User: What is the target, and where does the binder sit?

Model: It is an actinomycete DinB family protein, possibly just one domain. The site is mostly helical, with hydrophobic side chains bordered by charged ones. All structures and outcomes here are computed, with no experimental confirmation.

User: The target is: MPTIAWLTWHIGWWWSVATDHAEGRPARQRTEVGWPGEGATVGWLRDLRAGWLAYLDRLTDADLDAAASFPWPADSGHPVAHLLGWVNAELMKNAAEIGQLRLLRAAQAP

The starting 82-residue minibinder is: MDDFAFEVIDFFYENLGSKDSGLSKKEKIKRFSKKLFENFEDAFEDGDFEAAFKNFADALADAGFSEEQIRRILRELGYSFD

A model of the two together, with the target as the first chain:
Amino acid sequence: MPTIAWLTWHIGWWWSVATDHAEGRPARQRTEVGWPGEGATVGWLRDLRAGWLAYLDRLTDADLDAAASFPWPADSGHPVAHLLGWVNAELMKNAAEIGQLRLLRAAQAP
Amino acid sequence: MDDFAFEVIDFFYENLGSKDSGLSKKEKIKRFSKKLFENFEDAFEDGDFEAAFKNFADALADAGFSEEQIRRILRELGYSFD
Repeated sequence: MPTIAWLTWHIGWWWSVATDHAEGRPARQRTEVGWPGEGATVGWLRDLRAGWLAYLDRLTDADLDAAASFPWPADSGHPVAHLLGWVNAELMKNAAEIGQLRLLRAAQAP
Repeated sequence: MDDFAFEVIDFFYENLGSKDSGLSKKEKIKRFSKKLFENFEDAFEDGDFEAAFKNFADALADAGFSEEQIRRILRELGYSFD
């Protein structure tokens, strides 16, 4: 089970890199997405979420059917709609893992 | 891990039902994405991730997934709702 710190970083990484690709920017390297620390994590994720939702607001139906260039090669047959589904699946999975870790910690408390 | 992501994608597109009739594919995806993000943000800020998982079930139901599909998705996530 990954740590809560890694899981929150991983959510932020997905939004950061997916947004870079979606907006045609050079994708940030993995080392360029730094975890800001426990006290800053919520604010960091809120900023990234806002950017991602703004991107979603700008999409057209035609944009959803266009070939995605991330996380698959552009010729893979996966449209942008599949990228959006993947980002949501990773969010659900990482949030579930965080919840499991918190439930385990709570079960161990006096 | 990758298999789970593809399964969710397939469920999302195969099971967006008439509950959202009149909405474009973009709007259905956006509503689902927004609901997930709002539920996560609230639960993370308050530290109540159990509530966030229960609200994921609500988001899936709003997107048109059946109770059986929701239970399967949540079980694949390693979480159980009763």

Would K to R at position 25, F to Y at 44 and A to L at 52 make it better or worse?

Model: Far better, by prediction. In helix 2, R25 forms a new salt bridge with target D65, while Y44 keeps target T8 and V42 and adds I98 and R102. In helix 3, the longer L52 reaches target A95. Any of these mutations could contribute, and all enter the working design.

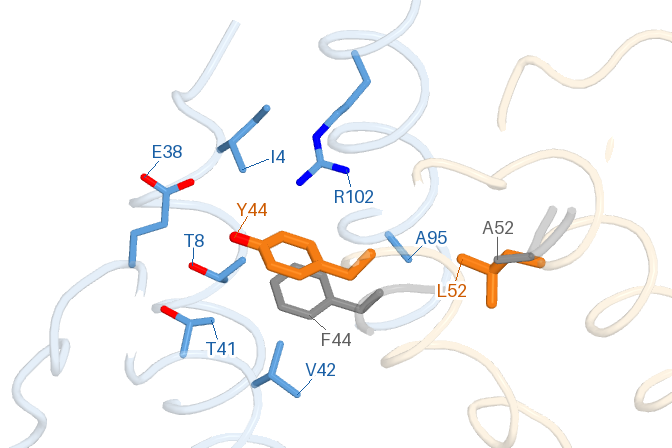
F to Y at 44 and A to L at 52 near target T8, V42 and A95, with old side chains gray, new ones orange and target residues blue. The close-ups each come from a single predicted structure, whose polar contacts are dashed; the text follows the consensus of the predictions, so the two can differ.

User: Suppose the next step is K to E at 30 and Y to H at 44. What happens?

Model: Little change is predicted, so the working design stays. Binder E30 turns a salt bridge with target D57 into a like-charge encounter, and H44 retains only a backbone hydrogen bond to target R102. The contacts don't explain this tolerance.

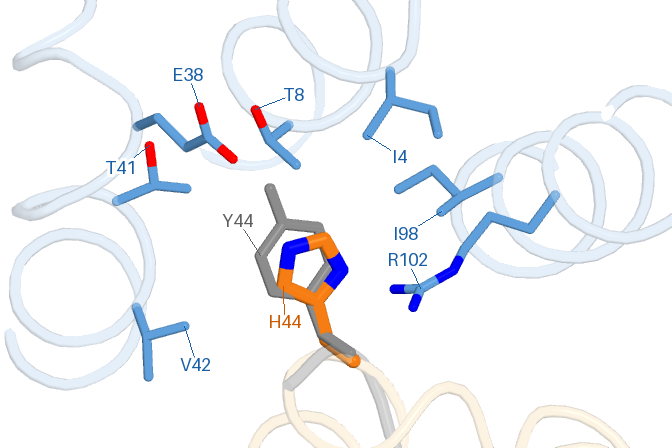
Y to H at 44, near target T8, V42 and R102.

User: I need to at least match the working design. Do F to A at 40 and E to D at 41 clear that bar?

Model: No, predicted binding falls short. Binder D41 preserves the salt bridge to target R46, but A40 loses the ring's contacts with target A95 and I98. Lost hydrophobic packing is the likelier cause.

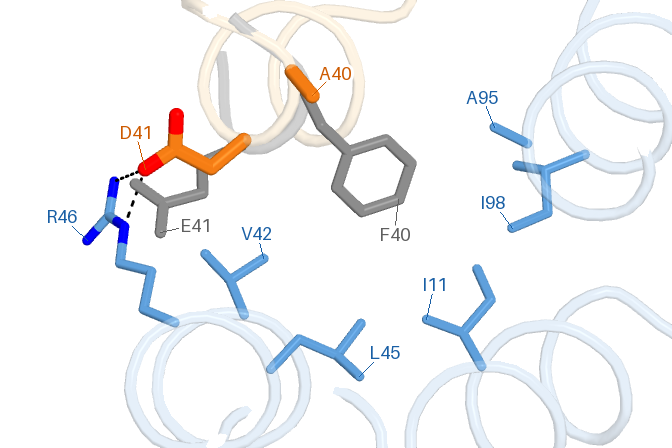
F to A at 40 and E to D at 41, near target R46, A95 and I98.

User: Would A to T at 5 and F to Y at 37 help or hurt?

Model: They are predicted to help, and both carry forward. In helix 1, T5 rests against target W86 and A89, where alanine only grazed A89. In helix 2, Y37 spreads onto target W15 and R49 and hydrogen-bonds to W52 and N88. Tyrosine plausibly suits this mixed polar and hydrophobic pocket.

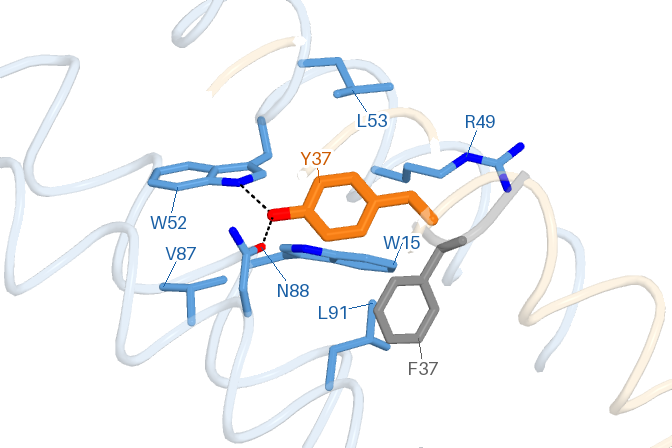
F to Y at 37, near target W15, W52 and N88.

User: Suppose we introduce S to F at 33, Y to F at 37 and F to L at 81?

Model: Binding is expected to weaken. Binder F33 trades a hydrogen bond to target N88 for packing around W15, W52 and L53, but F37 loses most of tyrosine's contacts, which may outweigh that. Binder position 81 stays off the interface.

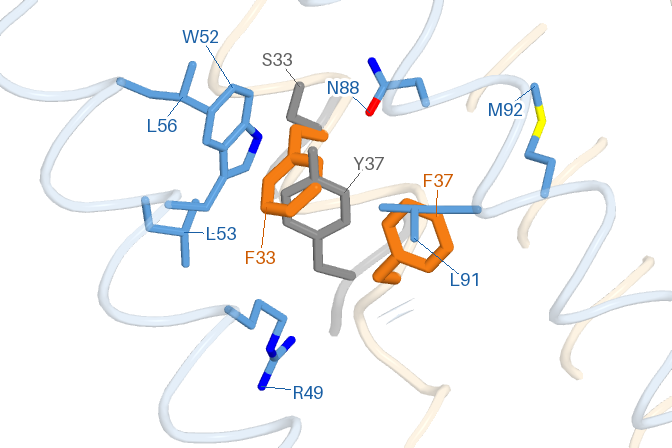
S to F at 33 and Y to F at 37, near target W52, L53 and N88.

User: Does N to G at 15, with I to A at 29 and S to F at 33, measure up?

Model: Yes, it far surpasses the working design in prediction and replaces it. Binder F33 fills the hydrophobic patch of target W15, W52, L53, L56 and L91, while Y37 now hydrogen-bonds to target R49. Binder A29 loses target L64, and position 15 makes no lasting contact. The new ring looks important, though its effect isn't isolated.

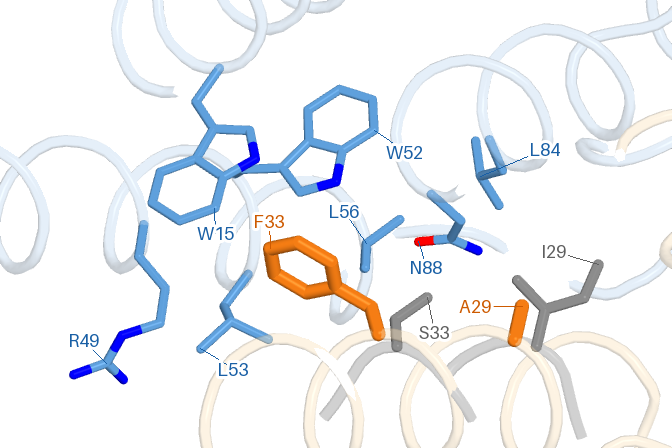
S to F at 33 and I to A at 29, near target W52, L56 and L84.

User: Better or worse with K to E at 34, L to T at 36 and Y to F at 37?

Model: Predicted worse, so they are dropped. Binder E34 gains target L53, but T36 exchanges N88 and M92 for L91. Binder F37 packs broadly yet lacks the hydroxyl's bond to target R49. Either loss could matter.

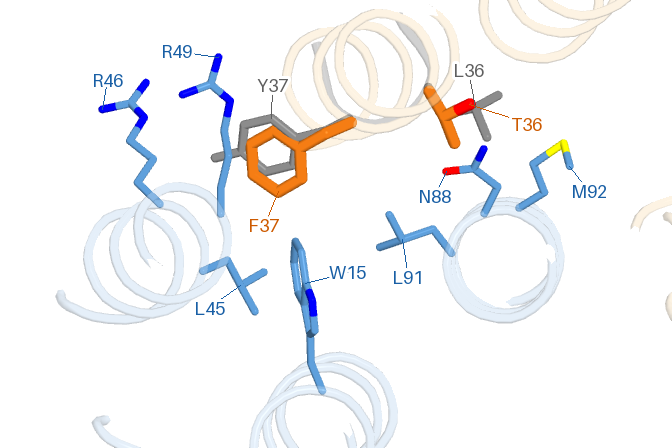
L to T at 36 and Y to F at 37, near target R49, N88 and M92.

User: What happens with Y to F at 37, F to M at 49 and F to M at 65?

Model: Predicted binding drops sharply. Binder F37 leaves target W15 and R49 for L91. Loop residue M49 keeps target G99 but loses the ring's contacts with I98 and R102. Binder position 65 makes no lasting contact.

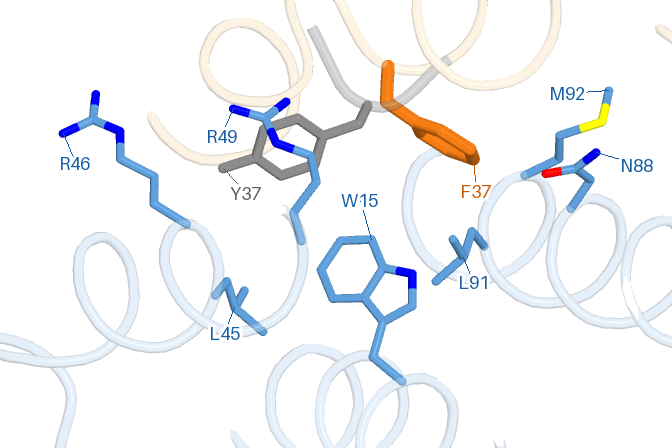
Y to F at 37, near target W15, R49 and L91.

User: Do G to N at 47, L to F at 60 and F to L at 81 clear the bar?

Model: No, they are predicted to fall short. Loop residue N47 meets target R102 more fully, F60 touches target M92 as leucine does, and L81 remains uninvolved. Binder Y37 loses its bond to target R49, but the mutated residues' contacts offer no clear explanation.

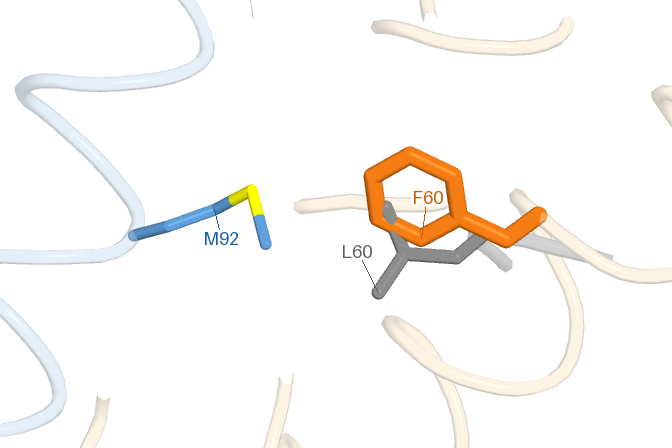
L to F at 60, beside target M92.

User: Would F to Q at 33, E to N at 45 and F to M at 49 help or hurt?

Model: They are expected to hurt. Binder Q33 hydrogen-bonds to target W52 but loses R49 and L91. Binder N45 forfeits the salt bridge to target R46, and M49 again leaves I98 and R102. The cost may be shared.

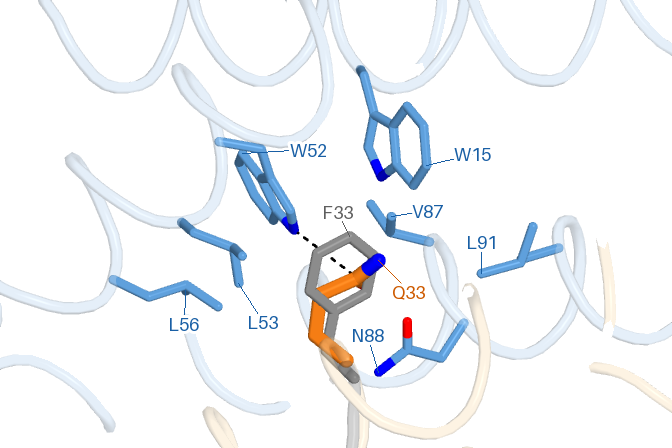
F to Q at 33, near target W15, W52 and L91.

User: Suppose we make just Y to F at 37 and F to M at 49?

Model: Predicted binding weakens. Again binder F37 loses target W15 and R49, and M49 holds only G99. The drop is smaller than with binder M65 included, suggesting that F65 matters in a way the contacts don't show.

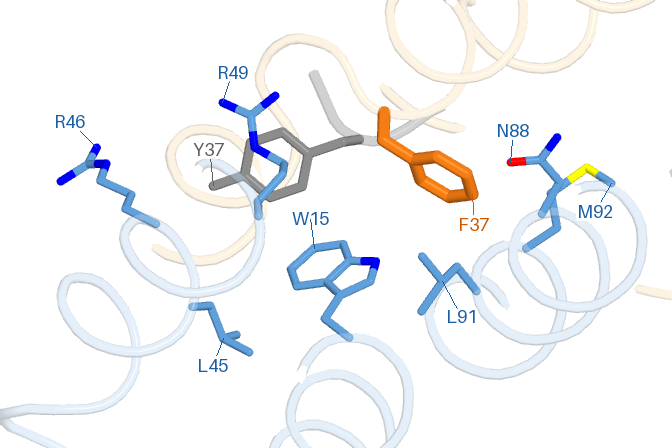
Y to F at 37, beside target W15 and R49.

User: Do F to Q at 33 and S to T at 66 hold up?

Model: No, the prediction falls far short. Of the ring's partners, binder Q33 keeps only target L53, while loop position 66 stays off the interface. A polar amide seems a poor filler for this hydrophobic patch.

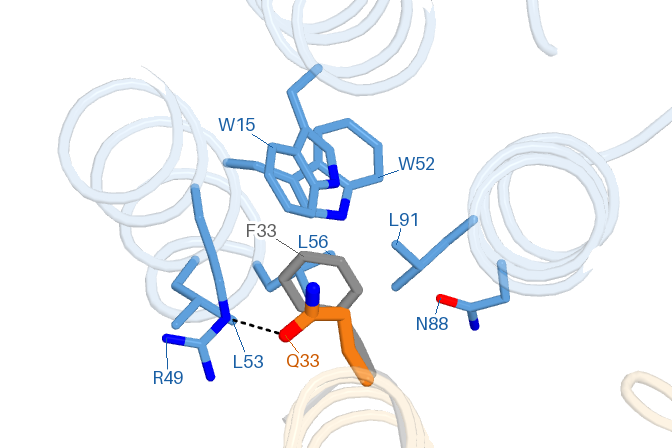
F to Q at 33, near target W52, L53 and L56.

User: Better or worse with G to D at 47 and L to Y at 77?

Model: Worse, by prediction, although binder D47 gains a salt bridge to target R102. In helix 4, Y77 keeps target M92 and K93 but loses A96. Binder D2 also loses its salt bridge to K93, perhaps because the bulkier ring disturbs that area.

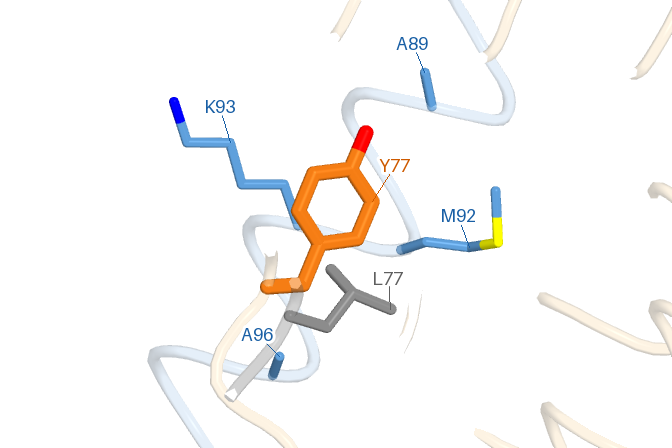
L to Y at 77, near target M92, K93 and A96.

User: What if we introduce D to Y at 2 and F to I at 40?

Model: Binding is expected to weaken greatly. Near the binder's N-terminus, Y2 gives up the salt bridge to target K93. Binder I40 keeps target L91 and A95 but misses I11 and I98, suggesting it lacks the ring's reach.

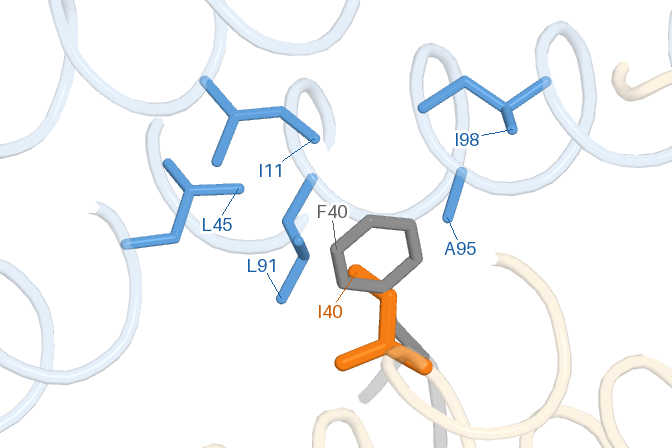
F to I at 40, near target I11, A95 and I98.

User: Do L to V at 16, Y to F at 44 and F to Y at 49 clear the bar?

Model: No, they are predicted to miss it widely. Binder V16 loses a faint touch on target A81, and F44 exchanges T41 and R102 for I98. Binder Y49 leaves target I98 and R102 to hydrogen-bond with Q100. Neither ring now covers R102, which may contribute.

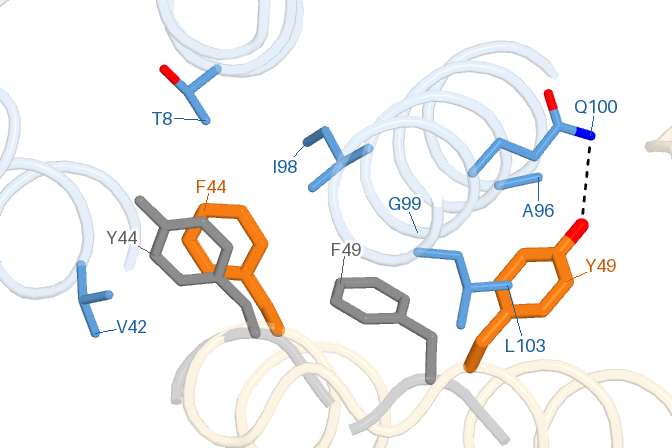
Y to F at 44 and F to Y at 49, near target V42, I98 and Q100.

User: Would R to K at 25, K to R at 30 and F to L at 49 help or hurt?

Model: Neither, by prediction, and the working design stays. Binder K25 and R30 preserve the salt bridges to target D65 and D57. Binder L49 leaves target I98 and R102 for G99 and Q100, and Y37 loses its bond to target R49, so those contacts appear dispensable here.

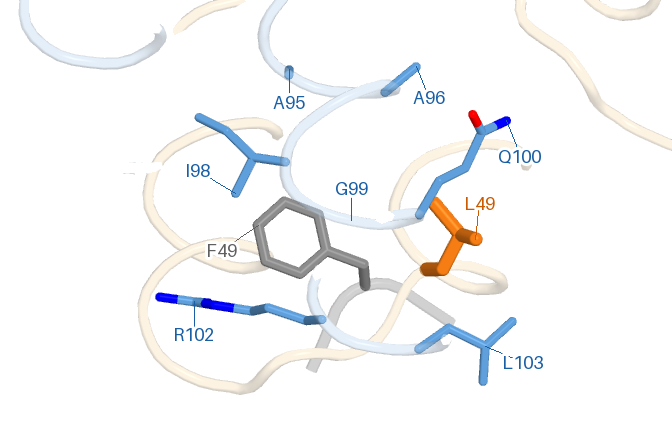
F to L at 49, near target I98, G99 and Q100.

User: Suppose the step is L to T at 36, E to Y at 45 and E to A at 76?

Model: Predicted binding weakens. Binder T36 hydrogen-bonds to target N88 but loses M92, while Y45 keeps V42 without the salt bridge to R46. Binder position 76 is off the interface. The new bond apparently doesn't repay the losses.

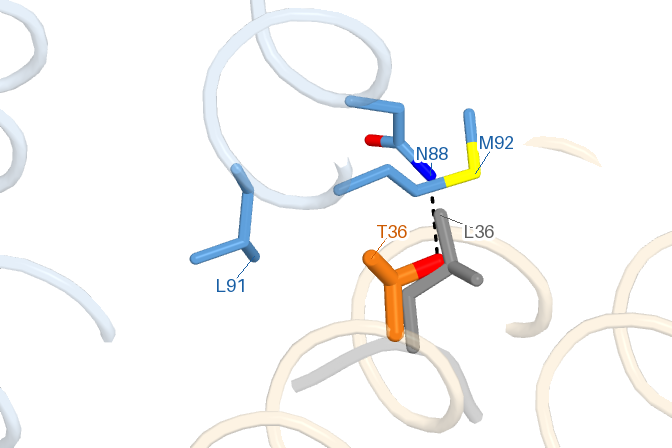
L to T at 36, near target N88, L91 and M92.

User: Do L to F at 16, F to N at 33 and L to D at 60 measure up?

Model: No, they are predicted to be far worse, and the complex is too uncertain to read contacts from. Binder position 16 gains bulk near target A81, while 33 and 60 turn polar where they covered the W52 patch and M92. Those mismatches could plausibly disrupt docking.

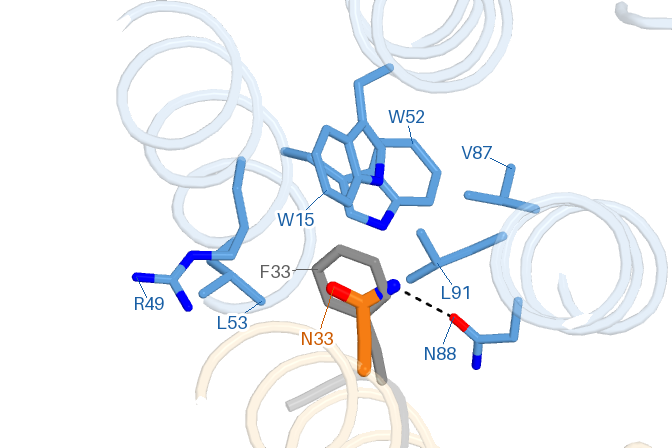
F to N at 33, near target W15, W52 and L53.

User: Which design is best overall?

Model: The one from step 6, which also carries the mutations of steps 1 and 4. Its interface is confidently modelled, with predicted binding far better than at the start.

Its sequence is: MDDFTFEVIDFFYEGLGSKDSGLSRKEKAKRFFKKLYENFEDAYEDGDFEALFKNFADALADAGFSEEQIRRILRELGYSFD

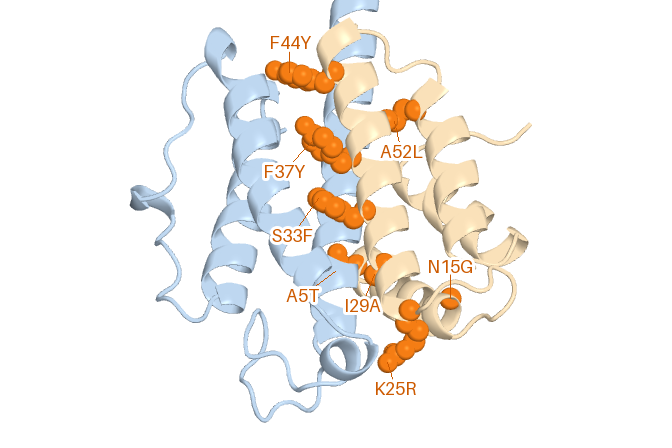
The final complex, with the target pale blue, the binder pale orange and side chains differing from the start as orange spheres.

User: What does this target want from a binder?

Model: The predictions favor aromatic packing along binder helix 2: F33 on the target's W52 patch, Y37 beside W15 and R49, and F40 spanning I11 to I98. Binder L36, L52, L60 and L77 cover the target's M92 to A96 stretch. Complementary charges line the edges, with binder D2 facing target K93, E41 and E45 facing R46, and R or K at 25 facing D65. Binder positions 30 and 44 show some tolerance, and 49 accepts leucine.

The predictions disfavor polar residues at 33 or 36, smaller ones at 40, methionine at 49, and losing the hydroxyl at 37 or the acids at 2 and 45. Since these mutations come in groups, each individual preference remains an inference.